The target is human tumor necrosis factor receptor superfamily member 10B.

Target sequence: ALITQQDLAPQQRVAPQQKRSSPSEGLCPPGHHISEDGRDCISCKYGQDYSTHWNDLLFCLRCTRCDSGEVELSPCTTTRNTVCQCEEGTFREEDSPEMCRKCRTGCPRGMVKVGDCTPWSDIECVHKESGSRADYKDDDDK

Starting minibinder sequence: NAALRAEIRRLRRKIAELLGRLPDLSSEEQQDIYQDFIEEARRDGFFSSPGSSSDSRLRSRIRFYRAFYRYLRRELARRRARRAAAQ

Co-folded model of the target and the binder:
Amino acid sequence: ALITQQDLAPQQRVAPQQKRSSPSEGLCPPGHHISEDGRDCISCKYGQDYSTHWNDLLFCLRCTRCDSGEVELSPCTTTRNTVCQCEEGTFREEDSPEMCRKCRTGCPRGMVKVGDCTPWSDIECVHKESGSRADYKDDDDK
Amino acid sequence: NAALRAEIRRLRRKIAELLGRLPDLSSEEQQDIYQDFIEEARRDGFFSSPGSSSDSRLRSRIRFYRAFYRYLRRELARRRARRAAAQ
């Protein structure tokens, strides 16, 4: 049996104490929050919480967990929240509190599809009417 | 500017003292309380634009921390009431 080496070393402790954790004008960089006394920037915990902007937050913000019916498009990092997305073939409008819904499979007669099913919208259908007069030909059975 | 920064430090200390009074509050629960407050504060416009004067930014942060202190006092009262009702 082989023993891998990924268990051997945390890699953070090479340097002596550095001032990289001090706030700049009372603010901490993304991926950090400010200490209670305002003298230190404390790192968020990867996969647990995050902060996206320069800030003086007392705590990092907790990562979102995706609901059932969603897939995780990208993971939470110390600087970015989880991105959740409806499963393939389903969608949810961004203003709607509803769960993901199945996209339609096609447009009604007389309409053409101009937008595909995406996680944020159903297929989009429009009437075939256009401003072009050259399209007034009777070609359906020919 | 020094006076405004000192007030922010004082408010942070008062908030820390209140968090110490909330019994058995896990760090996740503290983060939830803070995150709920952050959402409310964002809707109320407590966050000033970067590039405002230093005094304007500091005064906005003082308003923010004062609001959070009041929010925590309500949460402390709520938790005490729940504890009493659970007897």

All structures and binding effects here are predictions from computer-modelled interfaces, not measurements.

## Step 1: Y65M

What happens when Y65M replaces a binder tyrosine that packs against target L58 and hydrogen-bonds to target D56, including its backbone?

Predicted affinity decreases, and the parent sequence stays. The variant has no reliable pose, but methionine lacks a hydroxyl, so losing the bonds to D56 is a likely cause.

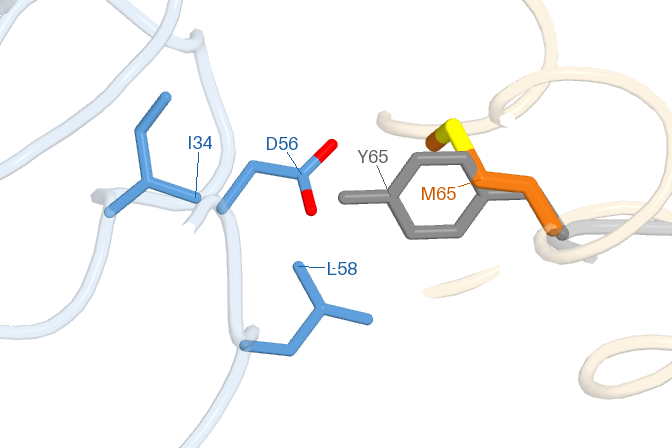
Y65M laid onto the parent pose, with the old side chain gray, the new one orange and target I34, D56 and L58 blue. The close-ups each come from a single predicted structure, whose polar contacts are dashed; the description keeps to bonds found in a majority of the models.

## Step 2: R5Y

How does R5Y fare in the binder's first helix, where the arginine only grazes target E25?

The variant is predicted to bind more tightly and becomes the parent sequence. The pose shifts, yet the tyrosine makes no lasting contact with the target, leaving the gain unexplained.

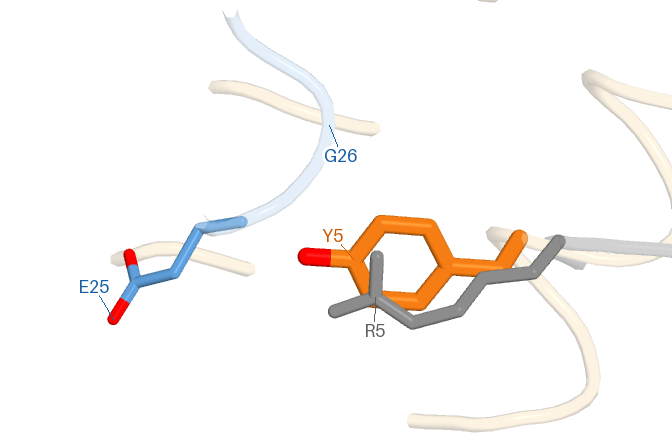
R5Y near target E25 and G26.

## Step 3: Q31H and R61H

Binder Q31 hydrogen-bonds to target D49 and the C60 backbone while packing against F59, and binder R61 forms a salt bridge with target D56. What do Q31H and R61H do together?

The calculation strongly disfavors them, and they are dropped. No dependable pose emerges. Histidine is mostly uncharged and less flexible than either original residue, so it may preserve neither set of polar contacts.

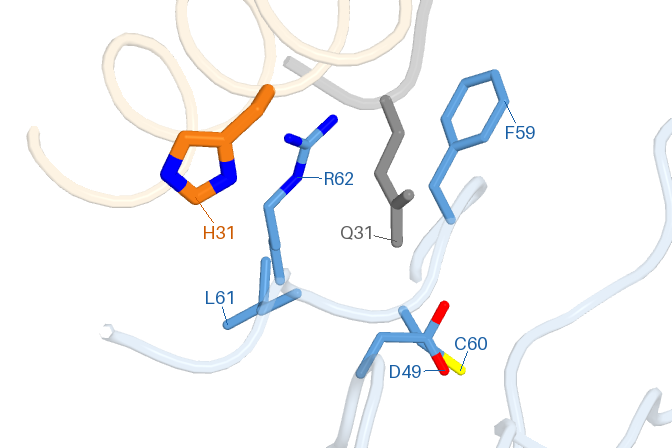
Q31H laid onto the parent pose, with target D49, F59, C60, L61 and R62.

## Step 4: I15V and Q30R

What follows from I15V and Q30R, at binder residues resting on target L58 and F59 respectively?

This pair is predicted to bind more weakly and is not kept. The pose is uncertain. Valine may be too short to cover L58, or arginine may sit poorly beside F59; the step cannot tell these apart.

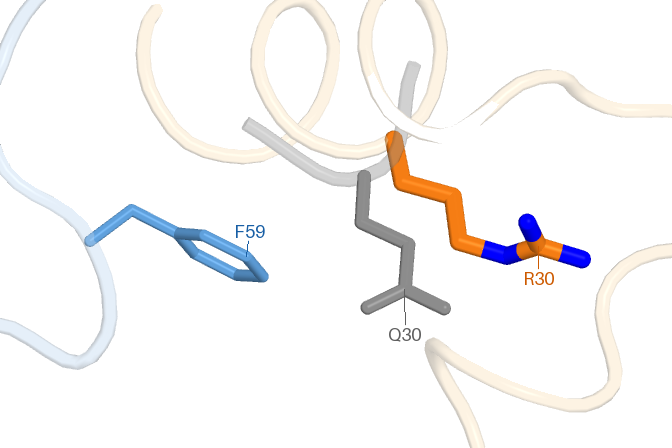
Q30R beside target F59.

## Step 5: Q31V and Y34F

Binder Q31 bonds to target D49 and C60 and touches F59, while binder Y34 lies against target L57, L58 and F59 and hydrogen-bonds to the L58 backbone. What is the effect of Q31V with Y34F?

Predicted affinity falls sharply, so the parent sequence stands. The model cannot place the variant with confidence. Both mutations remove hydrogen-bonding groups, suggesting that this largely hydrophobic patch also needs polar partners.

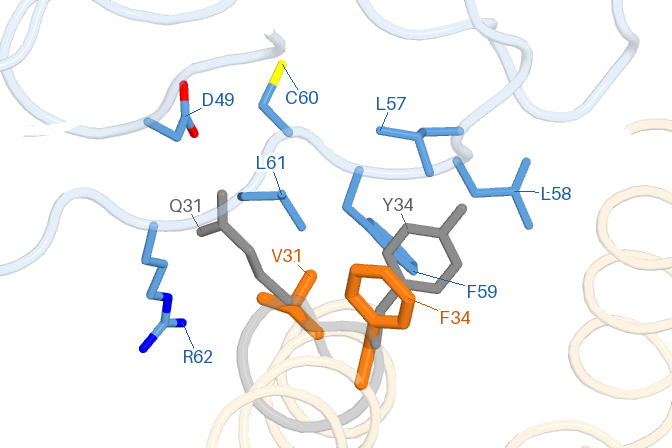
Y34F and Q31V with target D49, L57, L58, F59, C60, L61 and R62.

## Step 6: F68V

How does the binder respond to F68V, which shrinks a side chain packed against target L58?

It is predicted to bind much more weakly, and phenylalanine stays. There is no trustworthy pose to inspect, but valine probably cannot reach far enough to help enclose the leucine.

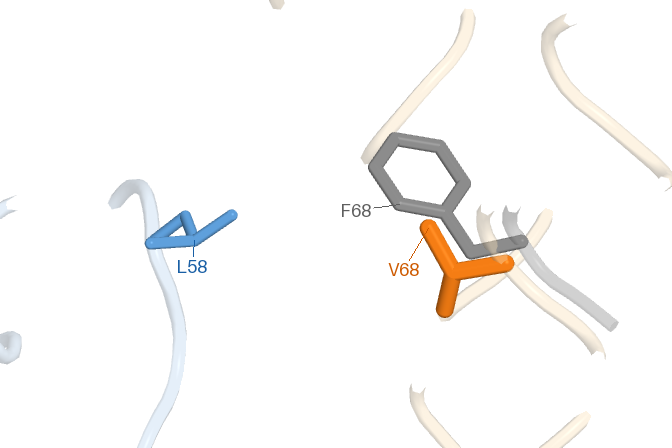
F68V next to target L58.

## Step 7: E28R and D32Y

Binder E28 and D32 both form salt bridges with target R62, and E28 adds a hydrogen bond through its backbone. What comes of E28R with D32Y?

The pair is heavily disfavored by the calculation and discarded. Although the pose is unresolved, the chemistry suggests a reason: R62 loses both acidic partners and may face another positive charge.

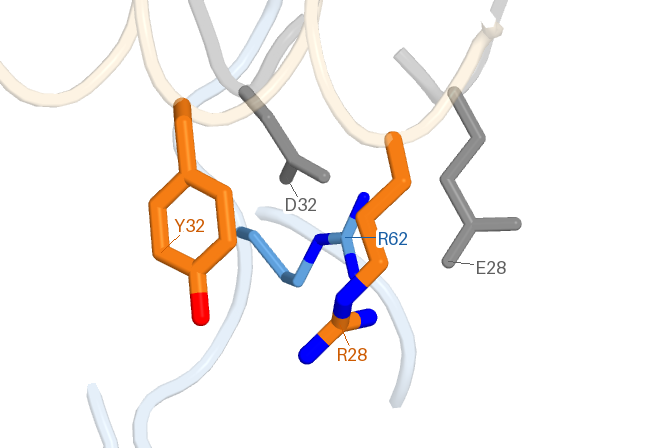
E28R and D32Y laid onto the parent pose, with target R62.

## Step 8: F64R

What does F64R do in the binder's third helix, where the phenylalanine has no steady contact with the target?

Predicted affinity increases greatly, making this the parent sequence. The arginine itself only brushes target D56. However, the pose shifts, and binder R61 now hydrogen-bonds to the backbones of target E25 and G26 and packs against L27. Extra positive charge near D56 and the new R61 contacts may both contribute.

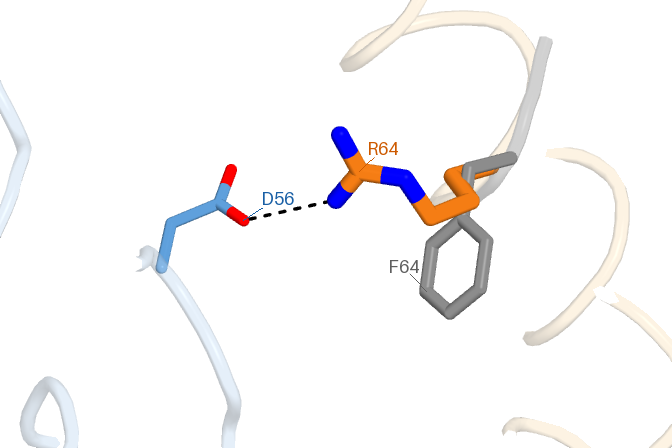
F64R near target D56.

## Step 9: Q35T and R57Q

Binder Q35 packs against target L61 and hydrogen-bonds to the R62 backbone, whereas binder R57 makes no regular contact. How do Q35T and R57Q fare?

The calculation favors the pair, and both enter the parent sequence. T35 keeps the backbone bond, and Q57 remains out of contact. Binder Y34 takes up packing against target L61, and binder E28 gains a salt bridge with R62. The smaller threonine may let its neighbors settle closer, though neither mutation is tested alone.

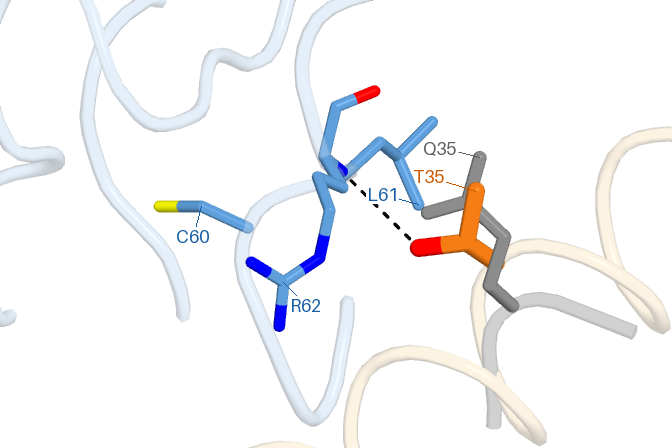
Q35T with target C60, L61 and R62.

## Step 10: Y5L

What changes with Y5L, now that the binder's tyrosine lightly touches target E25?

Predicted affinity decreases, so tyrosine is retained. Leucine grazes E25 too, but contacts elsewhere rearrange. Binder R12 gains a salt bridge with target D56, binder A16 moves from target E36 to L58, and binder T35 meets target L61. Meanwhile, binder Q30 leaves target F59 and binder R61 loses its bond to the E25 backbone. Position 5 seems to act indirectly, perhaps through the pose.

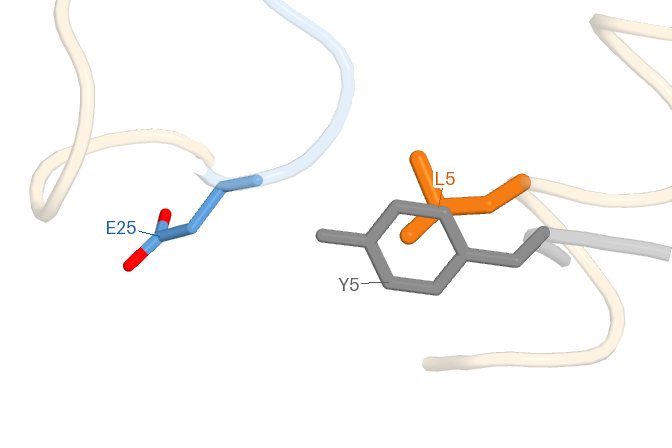
Y5L near target E25.

## Step 11: G20K and Q30A

Binder G20 has no consistent target contact, and binder Q30 rests on target F59. What results from combining G20K and Q30A?

The variant is predicted to bind more weakly and is set aside. Alanine still packs against F59, and the lysine barely reaches target E36. These contacts offer no clear explanation.

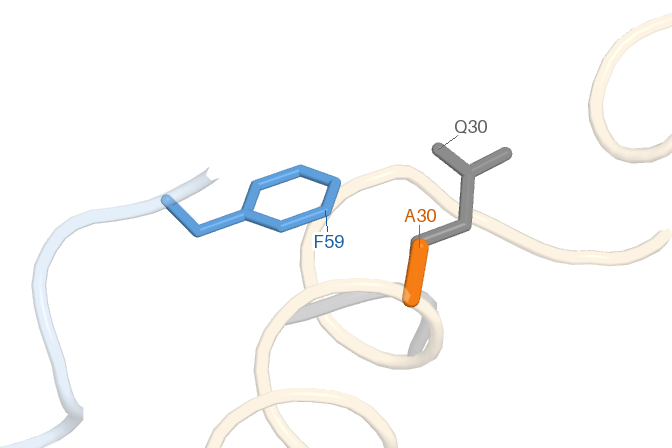
Q30A beside target F59.

## Step 12: A16V and S54R

What about A16V, at a binder alanine touching target E36, together with S54R, at a serine with no stable contact?

Predicted affinity is essentially unchanged, and neither is adopted. Valine keeps the E36 contact and R54 forms a salt bridge with target E25, while binder R12 stops packing against target I34. The changes may offset each other, or each may matter little.

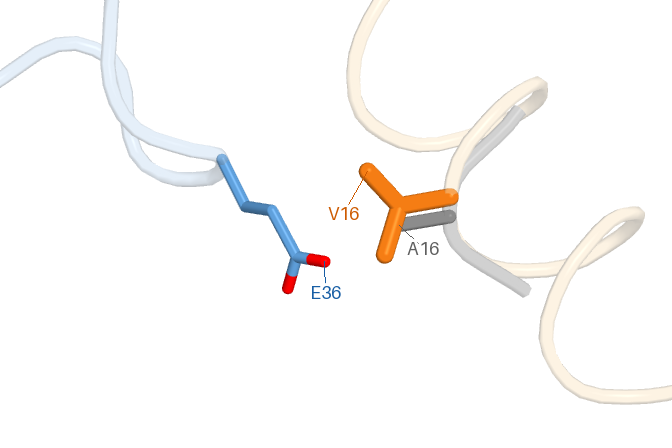
A16V beside target E36.

## Step 13: R61E and R64A

Binder R61 and R64 now both form salt bridges with target D56. R61 also packs against target L27 and D56 and bonds to the E25 and G26 backbones. What happens with R61E and R64A?

The variant is predicted to bind far more weakly, and both arginines stay. E61 puts a negative charge near D56, and A64 makes no lasting contact. In the shifted pose, binder R12 pairs with D56 but leaves target I34, binder Y65 loses its bond to the D56 backbone, and binder Q30 leaves F59. Trading two attractions for a repulsion probably outweighs what R12 recovers.

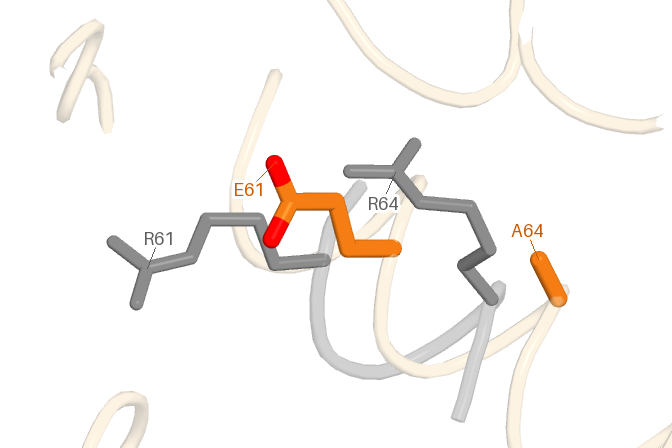
R61E and R64A, with the old binder laid onto the new pose and no target residue close enough to draw.

## Step 14: S54R

What does S54R do alone, at a binder position without a steady target contact?

The calculation rates it about level with the parent sequence, which is kept. The salt bridge to target E25 forms again. It seems to add little, perhaps because water competes for both charges, and the result suggests that A16V also has little effect in step 12.

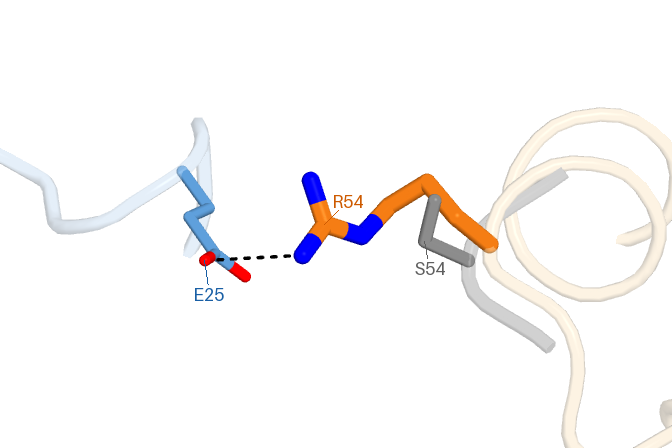
S54R with target E25.

## Step 15: S27Q and R82A

Neither S27 nor R82 of the binder regularly touches the target. How do S27Q and R82A affect it?

Predicted affinity hardly moves, and neither is carried forward. Q27 just skims target F59 and A82 stays out of contact, consistent with both lying outside the main interface.

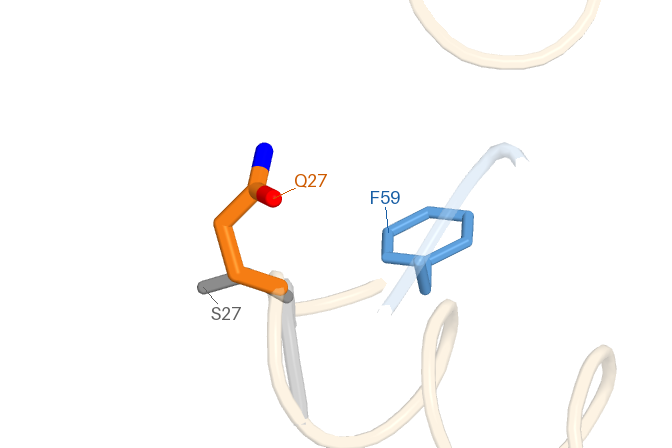
S27Q near target F59.

## Step 16: Q30A

What does Q30A do by itself, where the binder's glutamine packs against target F59?

The variant is predicted to bind about as tightly as the parent sequence, which stays. Alanine maintains the F59 contact, so the glutamine's amide appears dispensable. This points to G20K, alone or in combination, as the source of the decrease in step 11.

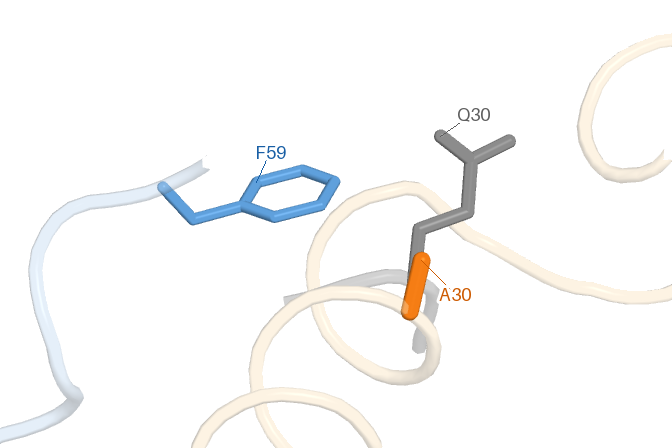
Q30A against target F59.

## The resulting design

The best design carries R5Y, Q35T, R57Q and F64R. It is predicted to bind much more tightly than the starting minibinder, with a confidently modelled interface.

Final sequence: NAALYAEIRRLRRKIAELLGRLPDLSSEEQQDIYTDFIEEARRDGFFSSPGSSSDSQLRSRIRRYRAFYRYLRRELARRRARRAAAQ

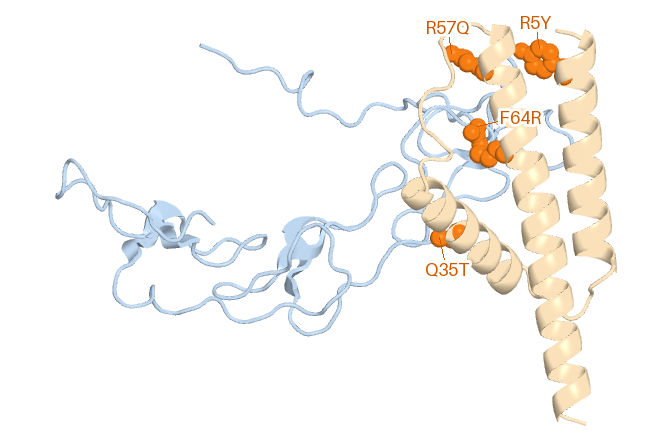
The final complex, with the target pale blue, the binder pale orange and the side chains that differ from the start as orange spheres.

## What does this target want from a binder?

The predictions favor a hydrophobic surface over the target loop spanning L57, L58, F59 and L61, flanked by complementary charges. Binder R12, I15, Y34, Y65 and F68 surround target L58, and binder I38 covers L57 and L61. Large aromatics are favored at binder positions 65 and 68, the tyrosine also supplying hydrogen bonds. Binder Q31, Y34 and T35 bond to the loop's backbone, so polar groups appear valuable there.

On one flank, target D56 is best matched by binder arginines at 61 and 64. On the other, target R62 is matched by acidic residues at binder positions 28 and 32. Tyrosine is preferred at binder position 5, for unclear reasons, while position 30 tolerates alanine and an added salt bridge from position 54 brings no evident gain.

The calculations argue against shrinking F68 or replacing Y65 with methionine. Judging from paired mutations, they also disfavor stripping the hydrogen-bonding groups from Q31 and Y34, or placing like charges opposite target D56 or R62.